Interviewer: The target is a DUF3850 domain-containing protein from Eubacteriales.

Target sequence: MQFLYDKQVVVKRYSSTLGEFNRPNKTLVEVGTYECHTAESSTTTAQLQPQKKNTTDLTLYTDPEAPIKRGDILYIYELDEYDKPIMSTEFKAIADKPYKKRTQLIVSLLSEEEV

Starting minibinder: SLRMMILMMKIRKLYLKTKRLAKKYSRKLYNLLQFVVDFAHKNMDEENEEIMYRKMKIFYKIIKIIYKLVLIKIKNQ

Structure prediction before any mutation:
């Protein structure tokens, strides 16, 4: 499904490193940048809820080999005419458990309000 | 396969062009396009290459129709 990917995701992950005096130092490290698409995760559930919440259920679709793990911080951007990210369209999410299918990795997205 | 790669390239080019034009000229056609693409992501995980190719050809025809509707909207504006 790579041909339909119209967004870019930058994946970041907390990593522990040794700092001064061998103390653990938790840093946010960029894992990679991947093409993706996002869509609502459940049309039936979203349409039947009478009360709107501040959060929406979103699903990210990307390369089946993308190394996204639960808890990764995802920065999602729309692409311009030249396939470059539009920084003003930044959308931040947290990866839930990824599900790998034959042609796509499927990742449920959590907002900071849902975590 | 070569035919799949060529078709994928054609679909991508038309999709991105149609998305940009629809976003500018018709919210309704933009939403329709996004619905069709979202449907494809949910339903086009096919192992059989021949069946997948047929699905992609149908999808390409649908995008062409939406593209033509966008062009009509632009002309009438």
């Amino acid at each position: 499904m790579q041909f339909l990917y119209d967004k870019q995701v930058v994946v970041k992950r907390y990593s522990s490193t040794l700092g001064e005096f061998n103390r653990p130092n938790k840093t946010l490290v960029e894992v990679g940048t991947y093409e993706c698409h996002t869509a609502e995760s459940s049309t039936t559930t979203a349409q039947l809820q009478p009360q709107k919440k501040n959060t929406t259920d979103l699903t990210l679709y990307t390369d089946p080999e993308a190394p996204i793990k639960r808890g990764d911080i995802l920065y999602i951007y729309e692409l311009d005419e030249y396939d470059k990210p539009i920084m003003s369209t930044e959308f931040k999410a947290i990866a839930d458990k990824p599900y790998k299918k034959r042609t796509q990795l499927i990742v449920s997205l959590l907002s900071e309000e849902e975590v | 396969s070569l035919r799949m790669m060529i078709l994928m390239m054609k679909i991508r080019k038309l999709y991105l062009k149609t998305k940009r034009l629809a976003k500018k000229y018709s919210r309704k056609l933009y939403n329709l396009l996004q619905f069709v693409v979202d449907f494809a992501h949910k339903n086009m995980d096919e192992e059989n290459e021949e069946i997948m190719y047929r699905k992609m050809k149908i999808f390409y025809k649908i995008i062409k129709i939406i593209y033509k509707l966008v062009l009509i909207k632009i002309k009438n504006q």

All structures and outcomes here are computed, and none is confirmed by experiment.

In the binder, Y15 on helix 1 touches target L4 and hydrogen-bonds to D6, loop residue D45 engages target K101, R102 and T103, and M52 on helix 3 grazes target M1. Is binding worse or better with Y15->V + D45->L + M52->W?

Designer: Worse, by prediction. V15 has no stable contact, L45 gives up the salt bridges to target K101 and R102, and W52 adds little. Either loss of polar contacts could be responsible.

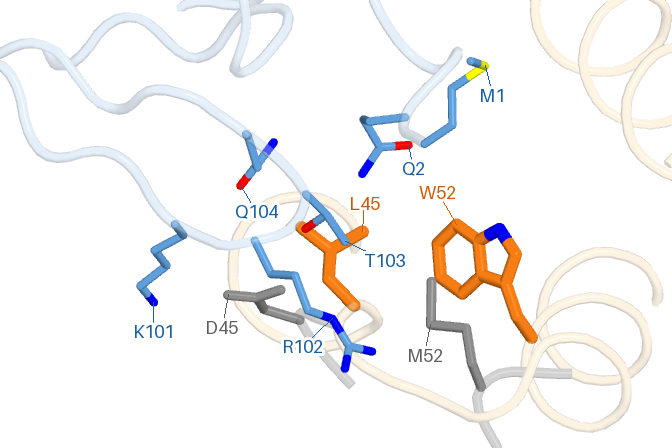
D45->L and M52->W near target M1, Q2 and K101 to Q104, with old side chains gray, new ones orange and target residues blue. Dashes in these pictures mark polar contacts in a single prediction; some don't hold up in repeat predictions, and the text doesn't count them.

Interviewer: On helix 2, H41 sits among target M1, L4, Y5, H37 and Y61 and hydrogen-bonds to Q104. Loop residue E47 touches target R102. Is H41->Y + E47->D + M52->K an improvement?

Designer: No, a predicted regression. Y41 fills the same site without bonding to target Q104, and K52 makes no lasting contact. These losses may outweigh D47's new salt bridge to target R102.

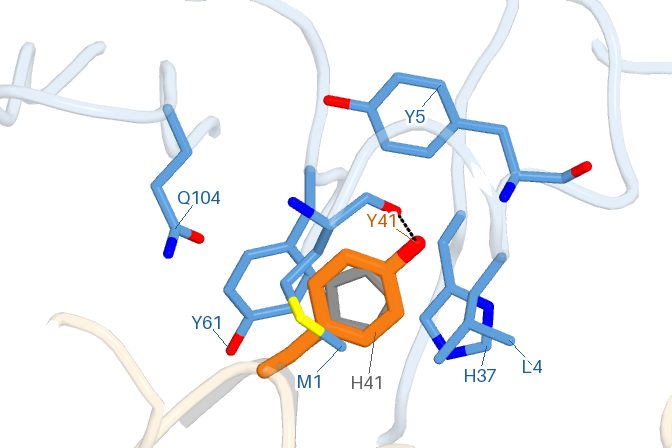
H41->Y among target M1, L4, Y5, H37, Y61 and Q104.

Interviewer: K19 on helix 1 forms salt bridges with target D6 and E78, while A40 on helix 2 brushes target M1 and L4. Does K19->A + A40->G hold on as well as before?

Designer: No, it is modelled to hold on less well. Alanine loses both bridges, and glycine may also loosen helix 2.

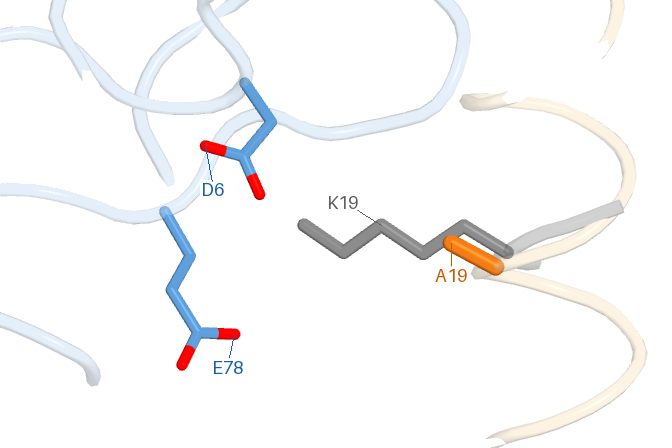
K19->A beside target D6 and E78.

Interviewer: M8 on helix 1 rests against target F3, and K42 on helix 2 hydrogen-bonds to the backbone of target E40. Would M8->F + K42->D bind better or worse than the current lead?

Designer: Worse, in the prediction, with a placement too uncertain to read contacts from. Aspartate cannot donate lysine's hydrogen bond and might repel target E40, though the rigid ring at 8 could also matter.

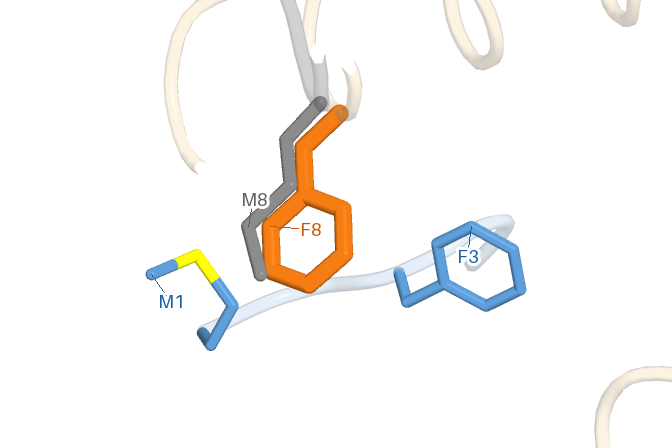
M8->F beside target M1 and F3.

Interviewer: D38 on helix 2 hydrogen-bonds to target H37 and touches A39. In the loop, E46's backbone bonds to target R102. Would M8->T + D38->L + E46->M disrupt binding?

Designer: Yes, predicted binding is badly disrupted, and no reliable arrangement emerges. Leucine cannot make aspartate's hydrogen bond and threonine has less reach than methionine, so either may contribute.

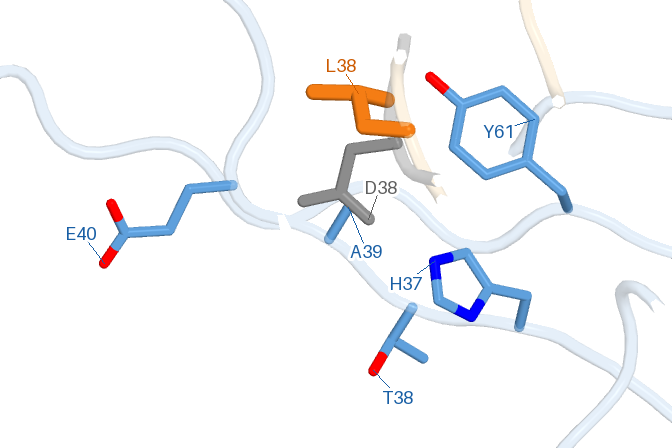
D38->L near target H37 to E40 and Y61.

Interviewer: R12 on helix 1 bonds to the target backbone at F3 and Y5 and pairs with target D83, while E47 touches target R102. Is R12->N + E47->V better, worse or equivalent?

Designer: Equivalent, as computed, so the start remains the current lead. N12 touches target M1 and bonds to the backbone of Q2 and L4, perhaps compensating for arginine. V47 only skims target R102, suggesting that contact matters little.

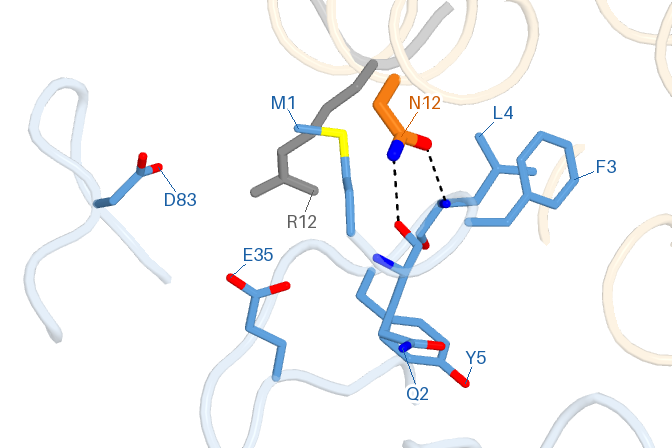
R12->N with target M1 to Y5, E35 and D83.

Interviewer: Y15 lies against target L4 and D6, and F59 on helix 3 also meets L4. Is binding worse or better with Y15->R + F59->Y?

Designer: Better, by prediction, and both changes enter the current lead. R15 touches target D6, while Y59 has no steady partner. The binder shifts, bringing its M5 onto target F3 and its M8 onto target M1 and L4. That nonpolar packing may explain the gain, but neither change can be credited alone.

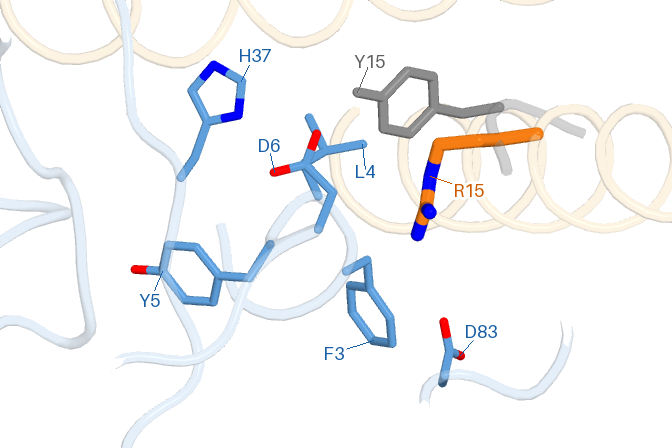
Y15->R near target F3 to D6, H37 and D83.

Interviewer: I11 on helix 1 now touches target L4, and K28 on helix 2 has no stable contact. Does I11->S + K28->E improve binding?

Designer: No, it is a large predicted regression, without a trustworthy placement. Lost packing at 11 or the charge reversal at 28 might be involved, but there are no dependable contacts to tell.

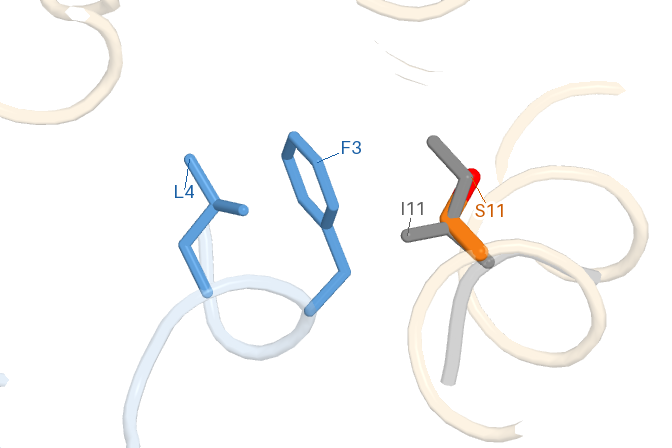
I11->S beside target F3 and L4.

Interviewer: K57 and L69 on helix 3 have no regular target partners. Does I11->S + K57->M + L69->K hold on as well as the current lead?

Designer: No, its modelled hold is far weaker. S11 meets target F3, but binder M5 and M9 leave that ring and M8 leaves target L4. Lysine at 69 might also disturb the binder's fold, so serine cannot be singled out.

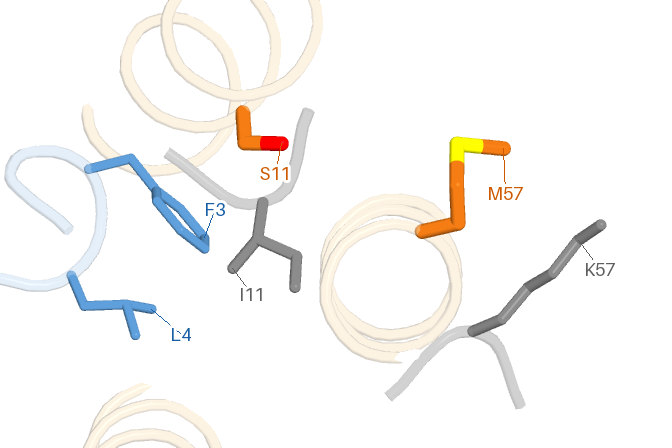
I11->S and K57->M with target F3 and L4.

Interviewer: K42 bonds to target E40's backbone, while D45 touches target K101 and hydrogen-bonds to T103 and Q104. Would K42->R + D45->A bind better or worse than the current lead?

Designer: Far worse, in the prediction, and the binder's position is uncertain. Arginine preserves the charge at 42, so removing the loop's carboxylate seems the likelier cause.

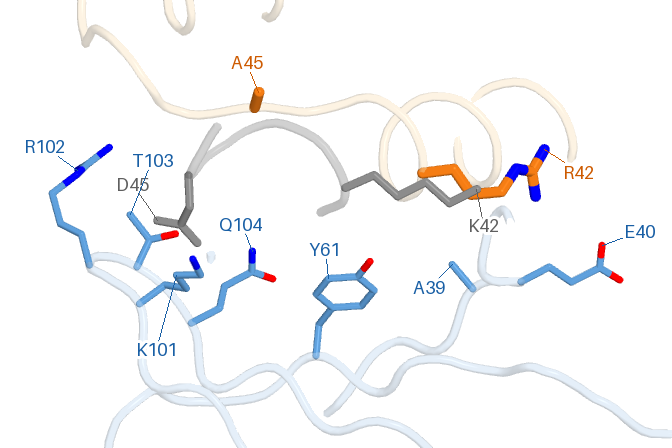
D45->A and K42->R, overlaid on the earlier design's pose, near target E40 and K101 to Q104.

Interviewer: R15 touches target D6, and D38 hydrogen-bonds to target H37. Would R15->H + D38->N disrupt binding?

Designer: Yes, predicted binding suffers. H15 touches target L4 and D6, and N38 keeps the hydrogen bond. However, the binder shifts and its M5, M8 and M9 lose packing contacts, which may contribute.

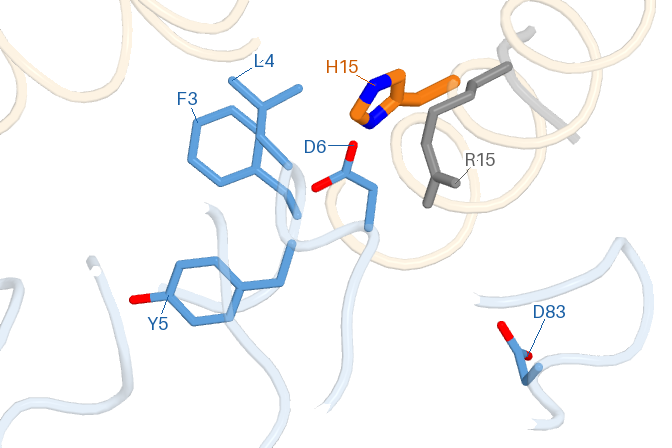
R15->H near target F3 to D6 and D83.

Interviewer: I11 meets target L4, R15 meets target D6, and R27 on helix 2 has no steady contact. Is I11->S + R15->Y + R27->P better, worse or equivalent?

Designer: A far better binder, as computed, and all three changes carry forward. The binder shifts, S11 touches target F3, and the restored Y15 lies on target L4 and hydrogen-bonds to D6. R12 gains a salt bridge to target E35. P27 has no stable contact but might shape the start of its helix. Since serine also appears in two much poorer mutants, the benefit probably depends on the combination.

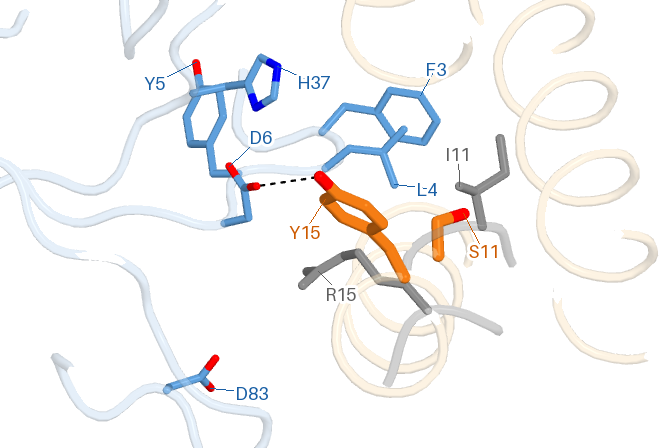
R15->Y and I11->S near target F3 to D6, H37 and D83.

Interviewer: R12 now pairs with target E35 and D83, and K19 with target D6 and E78. Is binding worse or better with R12->E + K19->N?

Designer: Far worse, by prediction. E12 bonds to the target backbone at L4 and Y5 but sits near the like-charged E35, and N19 hardly reaches target D6. Removing two positive charges and adding a negative one probably suits this acidic surface poorly.

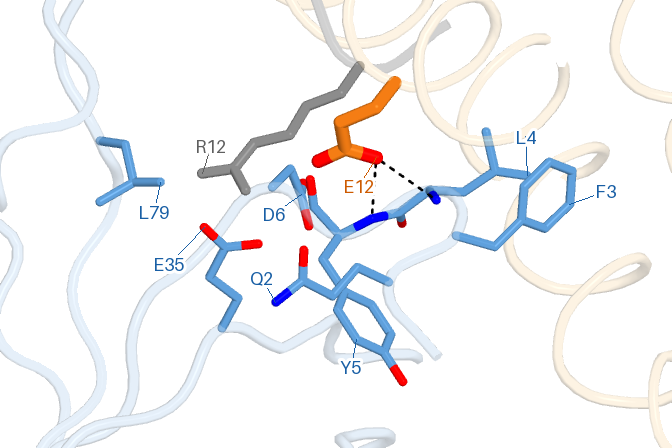
R12->E near target Q2 to D6, E35 and L79.

Interviewer: S11 touches target F3, and M56 on helix 3 covers target M1 and F3. Is S11->V + M56->I an improvement?

Designer: No, a large predicted regression. Both new residues touch target F3, but positions 56 and 8 lose target M1. Side chains that branch close to the backbone may fit this spot poorly.

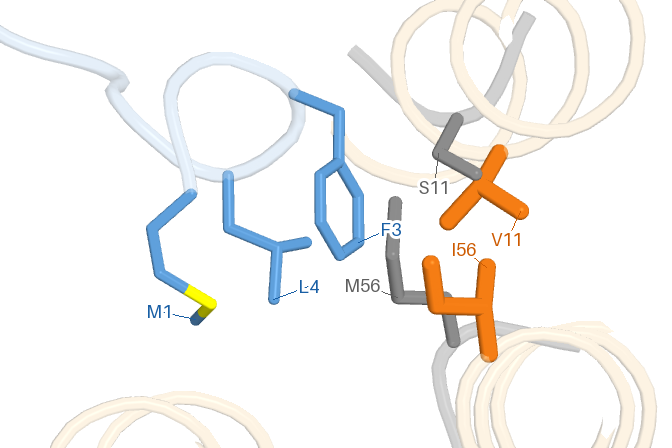
S11->V and M56->I around target M1, F3 and L4.

Interviewer: L16 on helix 1 touches target D6 and E81. H41 sits in its usual site and bonds to target F3's backbone, and M52 meets target M1 and T103. Does L16->R + H41->Y + M52->K hold on as well?

Designer: No, it is expected to hold on far less well. R16 gains a salt bridge to target D83, Y41 switches to bonding the target backbone at L4 and Y5, and K52 keeps only target M1. E46 loses its bond to target R102, but the contacts do not explain so large a drop.

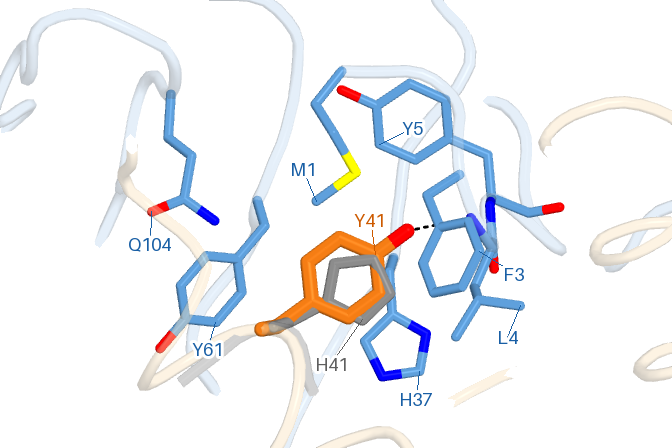
H41->Y among target M1, F3 to Y5, H37, Y61 and Q104.

Interviewer: D38 engages target H37 and A39, and Y59 now touches target F3. Would D38->W + Y59->F bind better or worse than the current lead?

Designer: Far worse, in the prediction. W38 loses both partners and merely brushes target T43, while F59 touches target F3 and L4. Replacing a small hydrogen-bonding residue with a bulky ring is the more plausible cause, though it is not isolated.

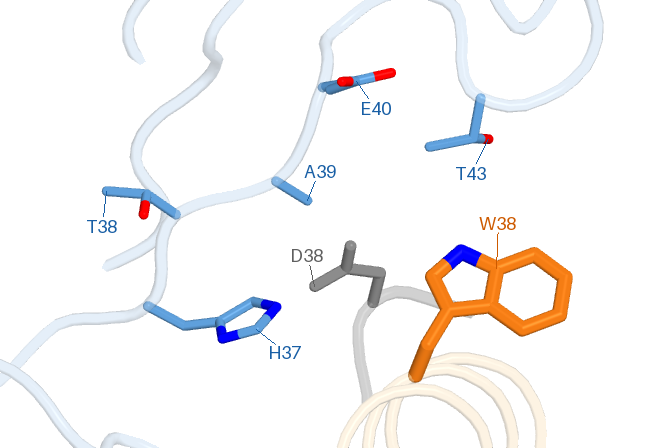
D38->W near target H37 to E40 and T43.

Interviewer: M8 spans target M1 to F3, H41 nestles among target L4, Y5, H37 and Y61, and M56 covers target M1 and F3. Would M8->W + H41->Q + M56->H disrupt binding?

Designer: Yes, severely, as modelled. W8 and H56 both lose target M1, and Q41 loses target Y5 and the bond to F3's backbone. The fit around the target's N-terminus probably loosens from several sides.

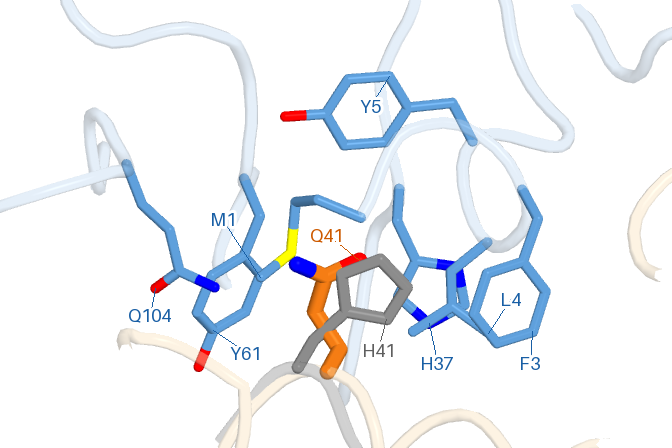
H41->Q among target M1, F3 to Y5, H37, Y61 and Q104.

Interviewer: Like M8, loop residue M44 lies against target M1 and F3. Is M8->Q + H41->W + M44->R better, worse or equivalent?

Designer: A worse binder, as computed. Q8 makes only glancing contacts, W41 occupies histidine's site without the bond to target Q104, and R44 keeps only target F3. Polar replacements for two methionines likely cover this greasy patch less well.

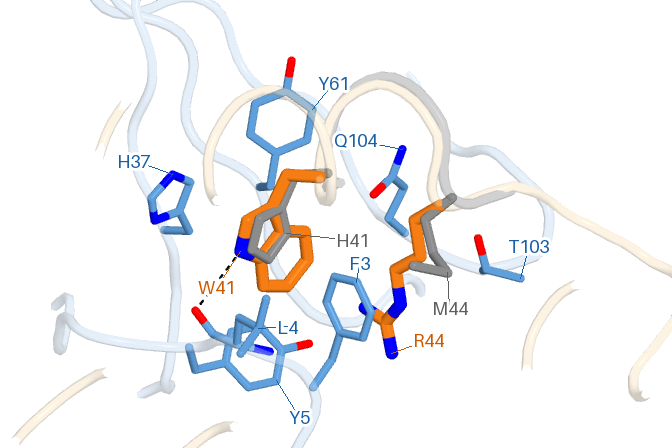
H41->W and M44->R near target F3 to Y5, H37, Y61, T103 and Q104.

Interviewer: K17 on helix 1 touches target E81, D38 bonds to target H37, and E47 grazes target R102. Is binding worse or better with K17->G + D38->I + E47->D?

Designer: Far worse, by prediction. G17 loses its contact and I38 keeps only target A39, although D47 forms a salt bridge with target R102. The missing hydrogen bond and a helix-weakening glycine may both count.

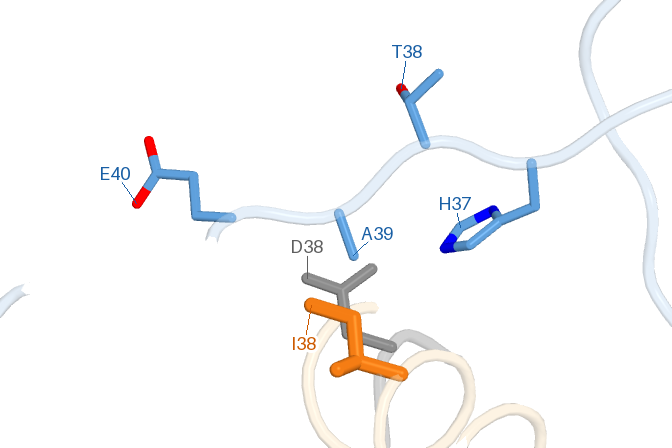
D38->I beside target H37 to E40.

Interviewer: Which design ranks highest overall?

Designer: The I11->S + R15->Y + R27->P mutant, predicted to bind far better than the start. With tyrosine back at 15, its net changes are I11->S + R27->P + F59->Y.

Its sequence: SLRMMILMMKSRKLYLKTKRLAKKYSPKLYNLLQFVVDFAHKNMDEENEEIMYRKMKIYYKIIKIIYKLVLIKIKNQ

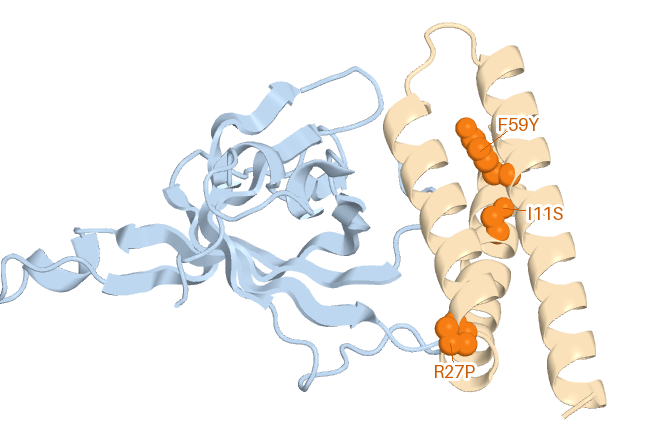
The whole final complex, with the target pale blue, the binder pale orange and side chains that differ from the start as orange spheres.

Interviewer: What does this target want from a binder?

Designer: Every mutant combines changes, so preferences at single positions are inferences. The predictions favor flexible, nonpolar cover for target M1 and F3, supplied by binder methionines 8, 44, 52 and 56, with S11 and Y59 alongside. They favor histidine at 41, among target L4, Y5, H37 and Y61, and in the best combination tyrosine at 15, against target L4 and D6.

Around that core, they favor positive side chains on helix 1 facing the target's acids: K19 toward target D6 and E78, and R12 toward target E35 and D83, although asparagine at 12 is tolerated in one setting. Aspartate appears to suit 38, bonding to target H37, and 45, beside target K101 to T103.

They disfavor mutants that put negative charge at 12, glycine within the helices, nonpolar residues at 38 or 45, or polar or bulky residues in place of those methionines, as well as every replacement tried for H41. An extra salt bridge is no guarantee of better predicted binding when packing or hydrogen bonds are lost elsewhere.